Designing a minibinder against a Lactobacillaceae Mrr-like protein

The target is the restriction system protein Mrr-like N-terminal domain-containing protein from Lactobacillaceae.

Target sequence: MFDYTTATRDQKEEFLQDKILICLQATKQPMTNAQIREYLLKHVDELPANVTKLTTSKKGSVYSDFQIRVNMSITSLYKGGLVDHPKRGVTELTQLGKSINLNTGRKHMHKLIVEGWQK

Starting binder: MSPEEREEELAIVRRLLKALEGRPQSEKAAQLIALLREQEARLEAGEMSREENQAYNRRAASIFFALMDEDPHFAYGDVSEDELADQ

Here is the predicted structure of the unmutated complex.
């Protein structure tokens, strides 16, 4: 249903914030960035087959848009108080993040994220 | 794969190679460059299906992610959010 390929940057990140929260709630353990990326690629059917494709920036740096969208989505969850980082490159749910049910609390979560970026 | 599609993909691969070959090389970086050179050669020869090219792209991304995980300060992946906002 969600069309990741045509989505805007903000739409991709909002989508990934939801999926990363689900990932952490399902696995119930701290996860590295690599573990989160692999979970998303395996379980999120909306992601196109070429989602990880490498390209270059205007300044000639190599990057993957997917990697950046995932990293920014994790940062947004941190800003919203939904995850913290027990050590560098590792992400785990806070008590608040554990309590969110996306069926009923999605708007609340995204409001927390927006407010977190404004502090 | 159409000639236009092939030209676009080849341009991307060539830009990736240029960016990577101008920098100090680890074993993972050399592995990525070798894969991209193989991809370039097949695209130039017209011996590449769309599906095969996608497999090259996924393999290349996998090597790049491993490279970034090993060296978080690796210059190839240091692209700011502001720099990308205009993409």
């Amino acid at each position: 249903m969600f069309d990741y390929t045509t989505a805007t940057r903000d739409q991709k990140e909002e989508f990934l914030q939801d999926k990363i929260l689900i990932c952490l709630q399902a696995t119930k353990q701290p996860m590295t960035n690599a573990q989160i990326r692999e979970y998303l690629l395996k379980h999120v059917d909306e992601l196109p087959a070429n989602v990880t494709k490498l390209t270059t920036s205007k300044k000639g740096s190599v990057y993957s848009d997917f990697q950046i969208r995932v990293n920014m989505s994790i940062t947004s969850l941190y800003k919203g108080g939904l995850v913290d980082h027990p050590k560098r490159g590792v992400t785990e749910l806070t008590q608040l993040g554990k309590s969110i049910n996306l069926n009923t609390g999605r708007k609340h979560m995204h409001k927390l994220i927006v407010e977190g970026w404004q502090k | 794969m159409s000639p236009e599609e092939r030209e676009e993909e080849l341009a991307i691969v060539r830009r990736l190679l240029k960016a990577l070959e101008g920098r100090p090389q680890s074993e993972k970086a050399a592995q990525l460059i070798a894969l991209l050179r193989e991809q370039e050669a097949r695209l130039e020869a017209g011996e590449m299906s769309r599906e095969e090219n996608q497999a090259y792209n996924r393999r290349a991304a996998s090597i790049f992610f491993a490279l970034m995980d090993e060296d978080p300060h690796f210059a190839y992946g240091d692209v700011s959010e502001d720099e990308l906002a205009d993409q």

None of these binders has been made or tested, so every structure and binding effect here is a prediction.

1. What happens if we make two swaps in the binder's loops, histidine 73 to serine and leucine 84 to methionine? His73 has no lasting contact, while Leu84 rests against target Tyr63 and Ile68. The pair is predicted to be harmless, and the starting design remains the template, the best design so far. Met84 keeps target Ile68 and trades Tyr63 for a backbone hydrogen bond to Arg69, perhaps an even exchange.

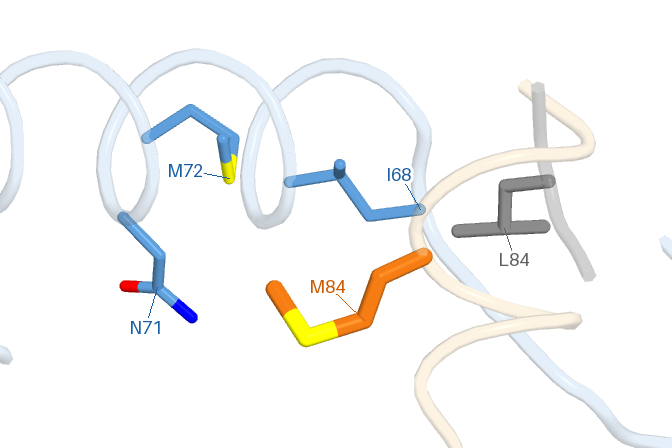
Leucine 84 to methionine near target Ile68, Asn71 and Met72, with the old side chain gray, the new one orange and target residues blue. In every panel, a dashed line is a polar contact in that particular model; a bond that most other predictions lack is treated as absent in the text.

2. How does the binder take glutamate 9 to aspartate, arginine 58 to histidine, phenylalanine 64 to arginine and valine 79 to phenylalanine? Glu9 in helix 1 forms a salt bridge with target Lys53. In helix 3, Arg58 grazes target Ala49 and Thr52, and Phe64 lies against Leu54, Val62 and Tyr63. Loop residue Val79 meets target Ser61. Predicted affinity is far lower, and no reliable complex emerges. Putting charged arginine on a hydrophobic patch is one plausible cause.

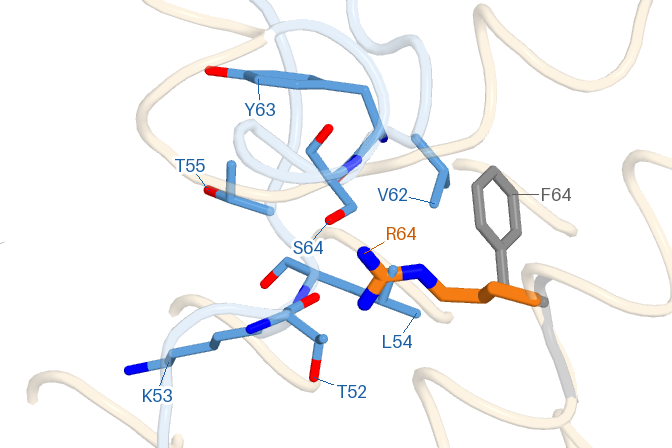
Phenylalanine 64 to arginine, overlaid on the earlier pose near target Leu54, Val62 and Tyr63.

3. What about arginine 15 to valine with phenylalanine 64 to leucine? Arg15 in helix 1 hydrogen-bonds to target Thr56, and Phe64 covers that same patch. This step is predicted to be very harmful. The binder again cannot be placed with confidence, so we can only infer that the hydrogen bond, the broad aromatic ring or both are missed.

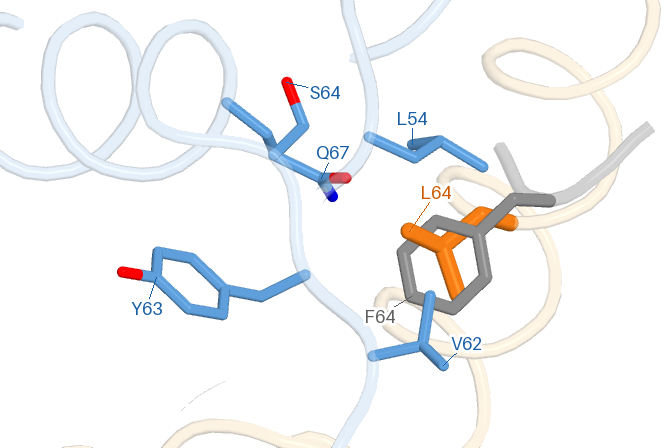
Phenylalanine 64 to leucine beside target Leu54, Val62 and Tyr63.

4. What would you expect from glutamine 54 to isoleucine and glutamate 83 to aspartate? The binder's Gln54, in helix 3, has no regular partner, while Glu83, in its tail loop, hydrogen-bonds to target Ser57 and touches Lys59. Predicted affinity is higher, and both swaps enter the template. Ile54 settles against target Ala49 and Asn50. Asp83 makes a salt bridge with target Lys59 and a backbone-to-backbone hydrogen bond with Lys58. The added packing, a better-placed charge or both could explain the gain.

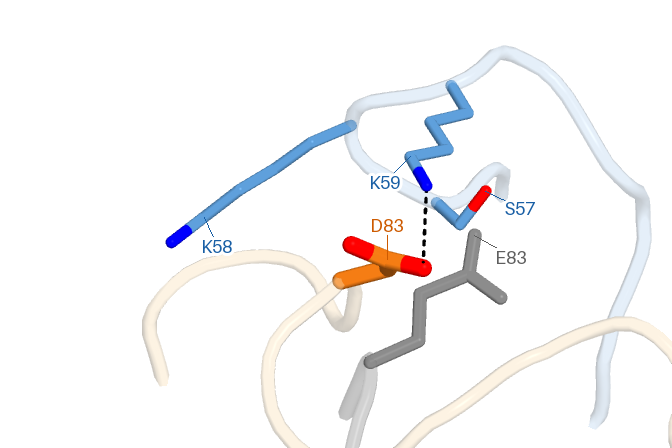
Glutamate 83 to aspartate beside target Ser57, Lys58 and Lys59.

5. Where do leucine 16 to valine and leucine 84 to methionine take us? Leu16 in helix 1 contacts target Leu54, Thr55, Thr56 and Val62, and Leu84 now contacts target Arg9, Tyr63 and Ile68. Predicted affinity is about the same, so the template stands. Val16 gives up target Thr56 and Met84 gives up target Arg9, but both remain hydrophobic and seem to preserve the packing that matters.

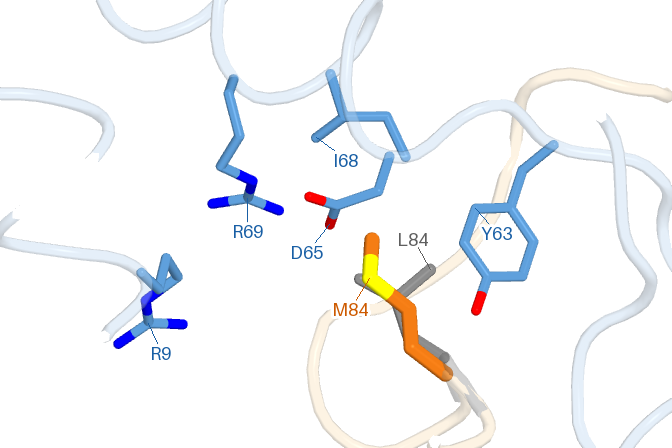
Leucine 84 to methionine near target Arg9, Tyr63 and Ile68.

6. Suppose we change isoleucine 54 to tryptophan and leucine 84 to aspartate: what follows? Ile54 sits on target Ala49 and Asn50, and Leu84 on target Arg9, Tyr63 and Ile68. The combination is predicted to be harmful. Trp54 keeps the same partners, but Asp84 holds none, and binder Asn57 leaves target Lys53. A small charged group is probably a poor substitute for leucine on this largely nonpolar surface.

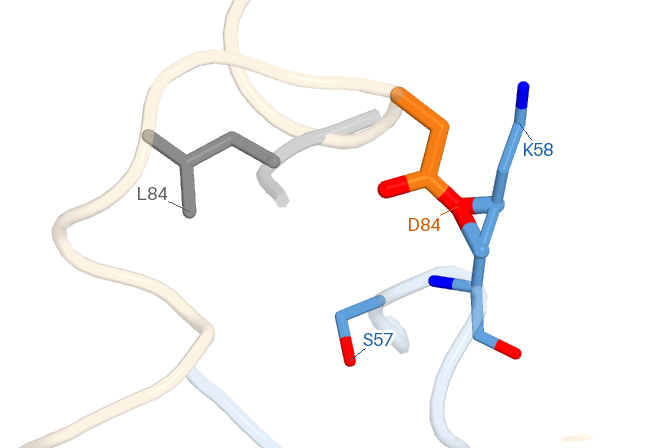
Leucine 84 to aspartate near target Ser57 and Lys58, with the old binder overlaid on the new pose.

7. What comes of leucine 16 to proline and phenylalanine 65 to glycine? Leu16 lies along target Leu54 through Thr56 and Val62, while Phe65 in helix 3 spans target Arg37, Thr52, Ser64 and Gln67. Predicted affinity is much lower. Pro16 retains only target Leu54 and Val62, Gly65 scarcely reaches the target, and binder Glu9 and Arg15 lose their polar links. Both new residues tend to destabilize helices, which may compound the lost packing.

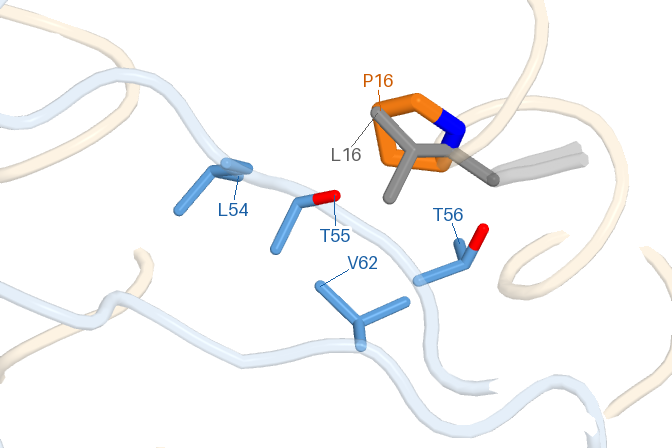
Leucine 16 to proline beside target Leu54, Thr55, Thr56 and Val62.

8. How do leucine 16 to valine, arginine 50 to glutamate, methionine 68 to serine and alanine 85 to proline fare together? Leu16 has the partners just described. In helix 3, Arg50 makes no stable contact and Met68 brushes target Gln67, while the tail's Ala85 has a backbone hydrogen bond to target Tyr63. The set is predicted to be helpful, and all four join the template. Ser68 hydrogen-bonds to target Gln67, Pro85 has a backbone hydrogen bond with target Arg9, and Asp83 gains a bond to target Ser57. Val16 again releases target Thr56. Serine's hydroxyl and a stiffer tail may contribute, though no swap is isolated.

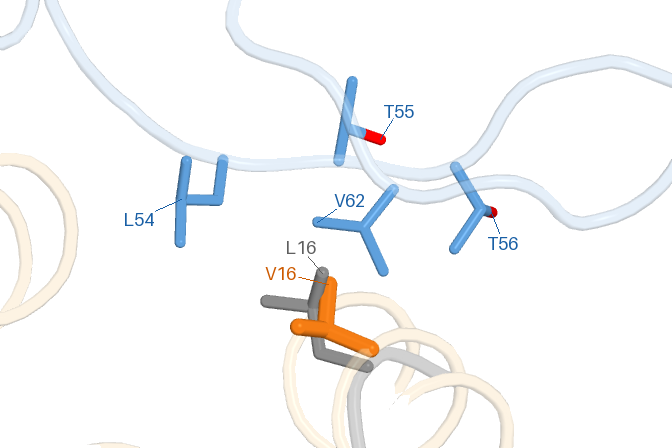
Leucine 16 to valine beside target Leu54, Thr55, Thr56 and Val62.

9. What do alanine 19 to glycine and aspartate 78 to glutamate do? Ala19 in helix 1 skims target Gly60 and Val62, and loop residue Asp78 has no settled partner. Predicted affinity hardly moves, and the template is kept. Gly19 skims the same residues and Glu78 stays free, suggesting that neither swap disturbs anything important.

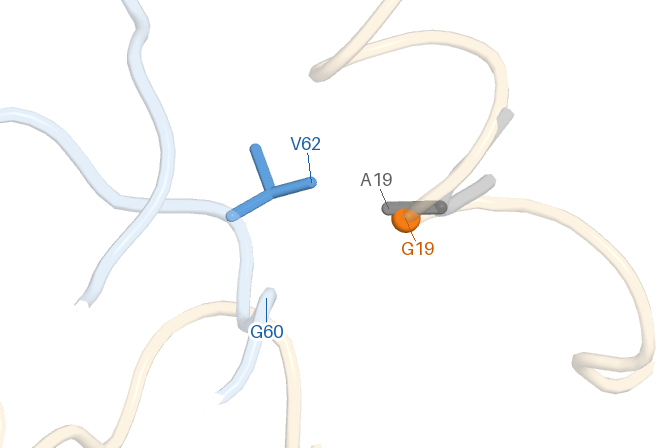
Alanine 19 to glycine beside target Gly60 and Val62.

10. What if we combine glutamate 9 to glutamine, leucine 20 to histidine, arginine 23 to phenylalanine and phenylalanine 65 to tyrosine? Glu9 pairs with target Lys53, Leu20 in helix 1 touches target Val62, loop residue Arg23 is unengaged, and Phe65 covers target Arg37, Thr52, Ser64 and Gln67. The result is a far lower predicted affinity. Neutral Gln9 loses the salt bridge, and Tyr65 hydrogen-bonds to target Ser64 but leaves Thr52. His20 still meets target Val62, and Phe23 stays unengaged. The missing charge pair and altered ring packing are likely suspects.

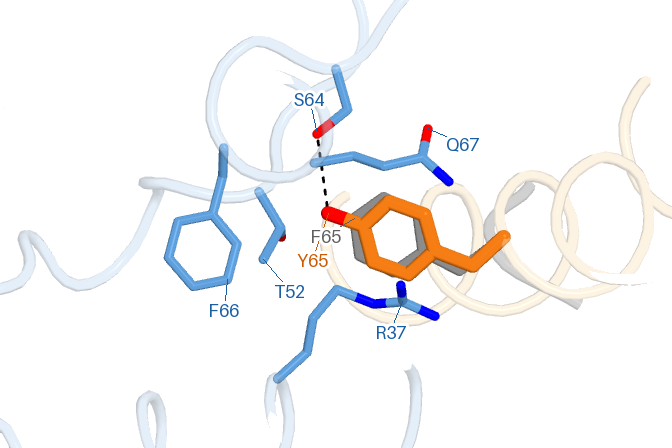
Phenylalanine 65 to tyrosine near target Arg37, Thr52, Ser64 and Gln67.

11. How would you judge alanine 61 to valine, phenylalanine 65 to threonine, valine 79 to threonine and leucine 84 to valine? Ala61 in helix 3 touches target Thr52, Phe65 and Leu84 occupy their usual sites, and Val79 lightly meets target Ser57 and Ser61 through Tyr63. Together they are predicted to be harmful. Val61 reaches more of the target, Thr65 hydrogen-bonds to target Arg37, and Thr79 remains marginal. Val84 has only a backbone hydrogen bond to target Arg9, and binder Phe64 loses target Tyr63. The new contacts apparently cannot replace the larger side chains' packing.

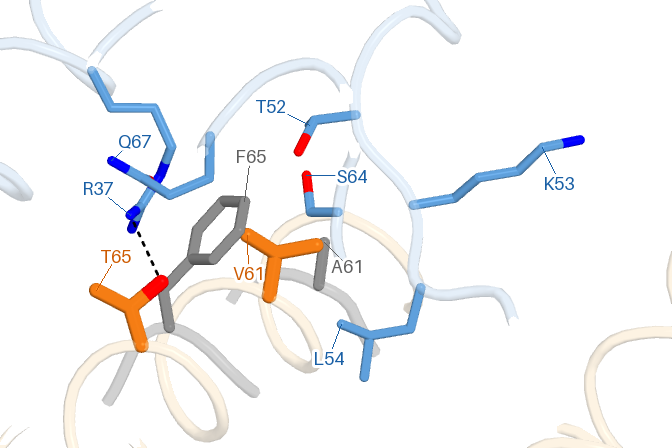
Alanine 61 to valine and phenylalanine 65 to threonine near target Arg37, Thr52, Leu54 and Ser64.

12. And isoleucine 12 to leucine, valine 16 to phenylalanine, aspartate 83 to glycine and glutamine 87 to aspartate? In helix 1, Ile12 meets target Thr55, and Val16 meets target Leu54, Thr55 and Val62. In the tail, Asp83 bonds to target Ser57 through Lys59, and Gln87 touches target Arg9. Here predicted affinity is far lower. Phe16 adds target Thr56, but Leu12 makes only glancing contacts, Gly83 loses the hydrogen bonds, and Asp87 disengages. Binder Leu20 and Asn57 also lose contacts. A released tail and crowding by Phe16 could both contribute.

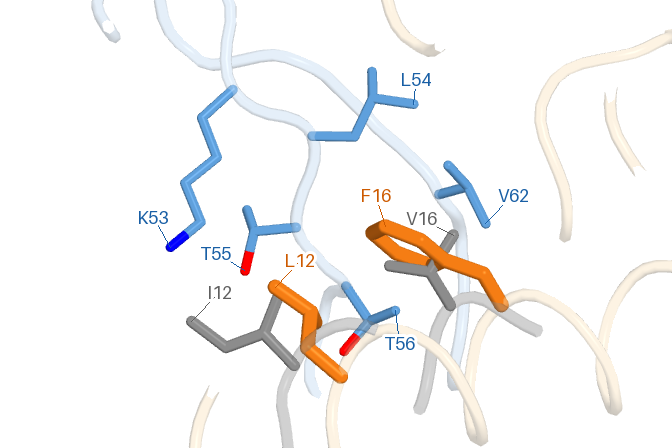
Valine 16 to phenylalanine and isoleucine 12 to leucine near target Lys53 through Thr56 and Val62.

13. What follows from alanine 19 to glycine with tyrosine 76 to isoleucine? Ala19 is just within reach of target Gly60 and Val62, and loop residue Tyr76 of Val62. This step is predicted to be harmless and leaves the template unchanged. Gly19 stays peripheral, while Ile76 nestles against target Tyr63, Gln67 and Ile68. Binder Ile54 loses target Asn50, but the contacts do not clearly explain why the extra packing brings no gain.

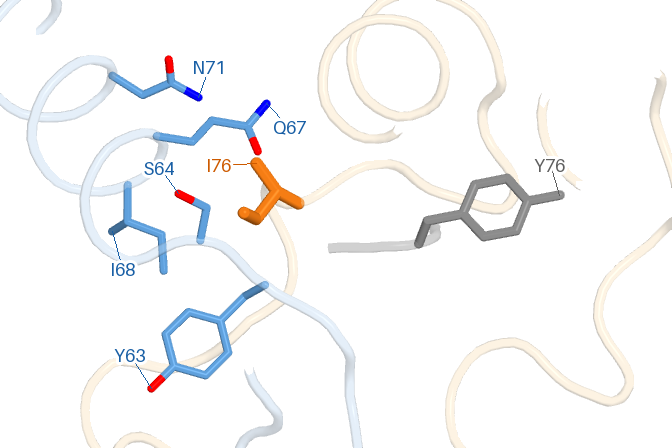
Tyrosine 76 to isoleucine near target Tyr63, Gln67 and Ile68, with the old binder overlaid on the new pose.

14. What is your guess for asparagine 57 to arginine, phenylalanine 65 to tyrosine, proline 72 to leucine and leucine 84 to phenylalanine? Asn57 in helix 3 hydrogen-bonds to target Asn50 and touches Lys53, and loop residue Pro72 rests on target Arg88. Phe65 and Leu84 cover their patches around target Arg37 and Ile68, respectively. These swaps are predicted to be very harmful, leaving no trustworthy arrangement to inspect. Every replacement is larger, so crowding is a possible reason.

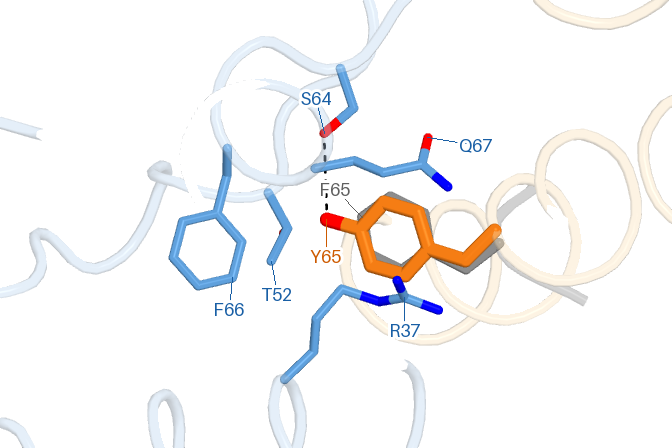
Phenylalanine 65 to tyrosine with target Arg37, Thr52, Ser64, Phe66 and Gln67.

15. How about arginine 58 to lysine and tyrosine 76 to glutamine? Arg58 now hydrogen-bonds to the backbone of target Ala49, and Tyr76 grazes target Val62. Predicted affinity is essentially unchanged, as is the template. Lys58 leans on target Ala49 without the bond, and Gln76 finds no partner, so neither original contact appears essential.

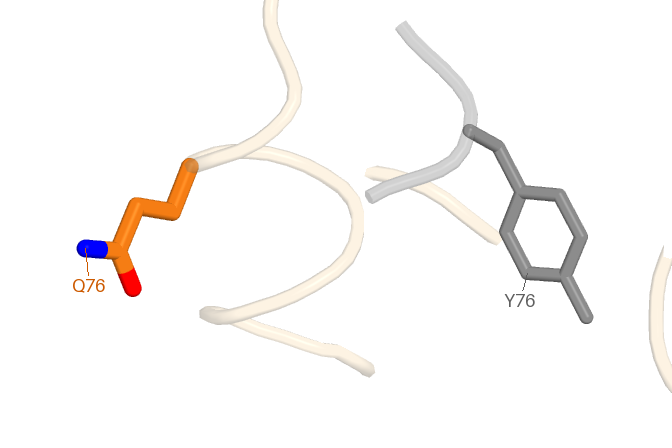
Tyrosine 76 to glutamine, with the old binder overlaid on the new pose and no target residue near enough to draw.

16. What happens with isoleucine 54 to valine and alanine 61 to glycine? Both lie in helix 3, Ile54 against target Ala49 and Asn50, and Ala61 against target Thr52. Predicted affinity is lower. Val54 keeps only target Ala49, and Gly61 makes faint contact with target Thr52 and Leu54. Trimming both side chains probably loosens the fit, and glycine may also weaken the helix.

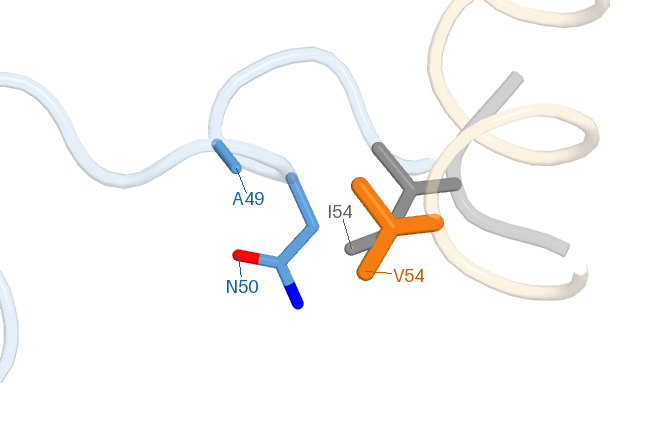
Isoleucine 54 to valine beside target Ala49 and Asn50.

17. Where do alanine 19 to tyrosine, alanine 61 to valine, phenylalanine 65 to histidine and aspartate 69 to valine lead? Ala19 skims target Gly60 and Val62, Ala61 meets target Thr52, and Phe65 covers the patch around target Arg37, with which Asp69 in helix 3 forms a salt bridge. The step is predicted to be strongly harmful. Tyr19 and Val61 gain packing, but His65 hardly engages, Val69 loses the salt bridge, and binder Val16 and Leu20 shed contacts. Losing both holds on target Arg37 may account for much of the drop.

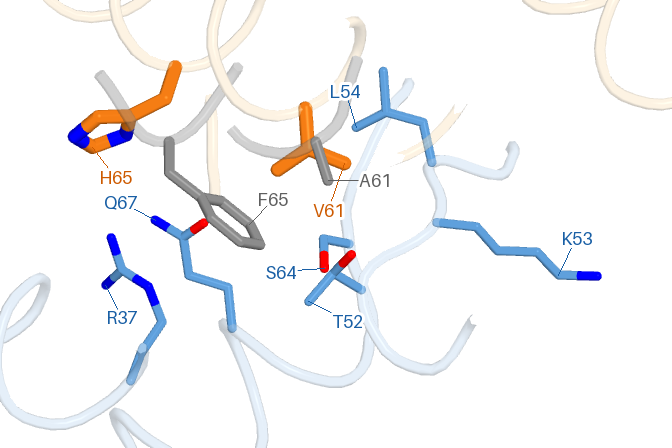
Phenylalanine 65 to histidine and alanine 61 to valine near target Arg37, Thr52, Leu54 and Gln67.

The best design overall is the template from step 8, with higher predicted affinity than the start. It carries Ile54 and Asp83 from step 4, together with Val16, Glu50, Ser68 and Pro85.

Final binder: MSPEEREEELAIVRRVLKALEGRPQSEKAAQLIALLREQEARLEAGEMSEEENIAYNRRAASIFFALSDEDPHFAYGDVSEDDLPDQ

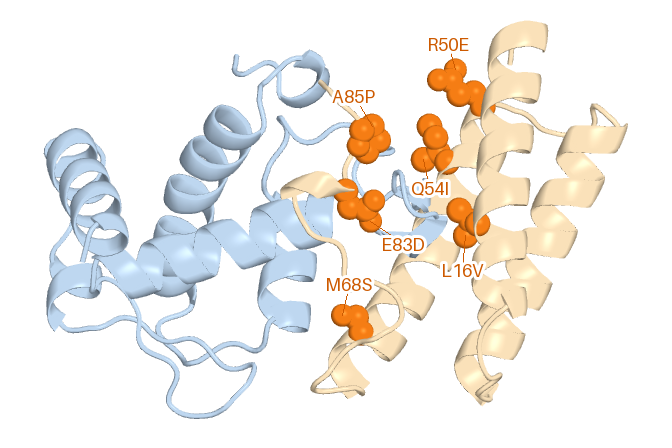
The final complex, with the target pale blue, the binder pale orange and the side chains that differ from the start as orange spheres.

So what does this target want? The predictions favor a hydrophobic center, with binder Phe64 on target Leu54, Val62 and Tyr63, binder Phe65 on target Arg37, Thr52, Ser64 and Gln67, and valine or leucine at binder position 16. They also favor keeping binder Ile54 and Ala61, with leucine or methionine at 84. Around this packing they favor polar links from binder to target: Glu9 to Lys53, Arg15 to Thr56, Ser68 to Gln67, Asp69 to Arg37, and Asp83 to Ser57 through Lys59. Binder positions 73, 76 and 78 appear tolerant.

The predictions disfavor replacing either phenylalanine, even with a similar residue, as well as removing the salt bridges, placing aspartate at 84, or putting proline or glycine where a helix presses on the target. Because every step combines swaps, the case for any single residue remains an inference.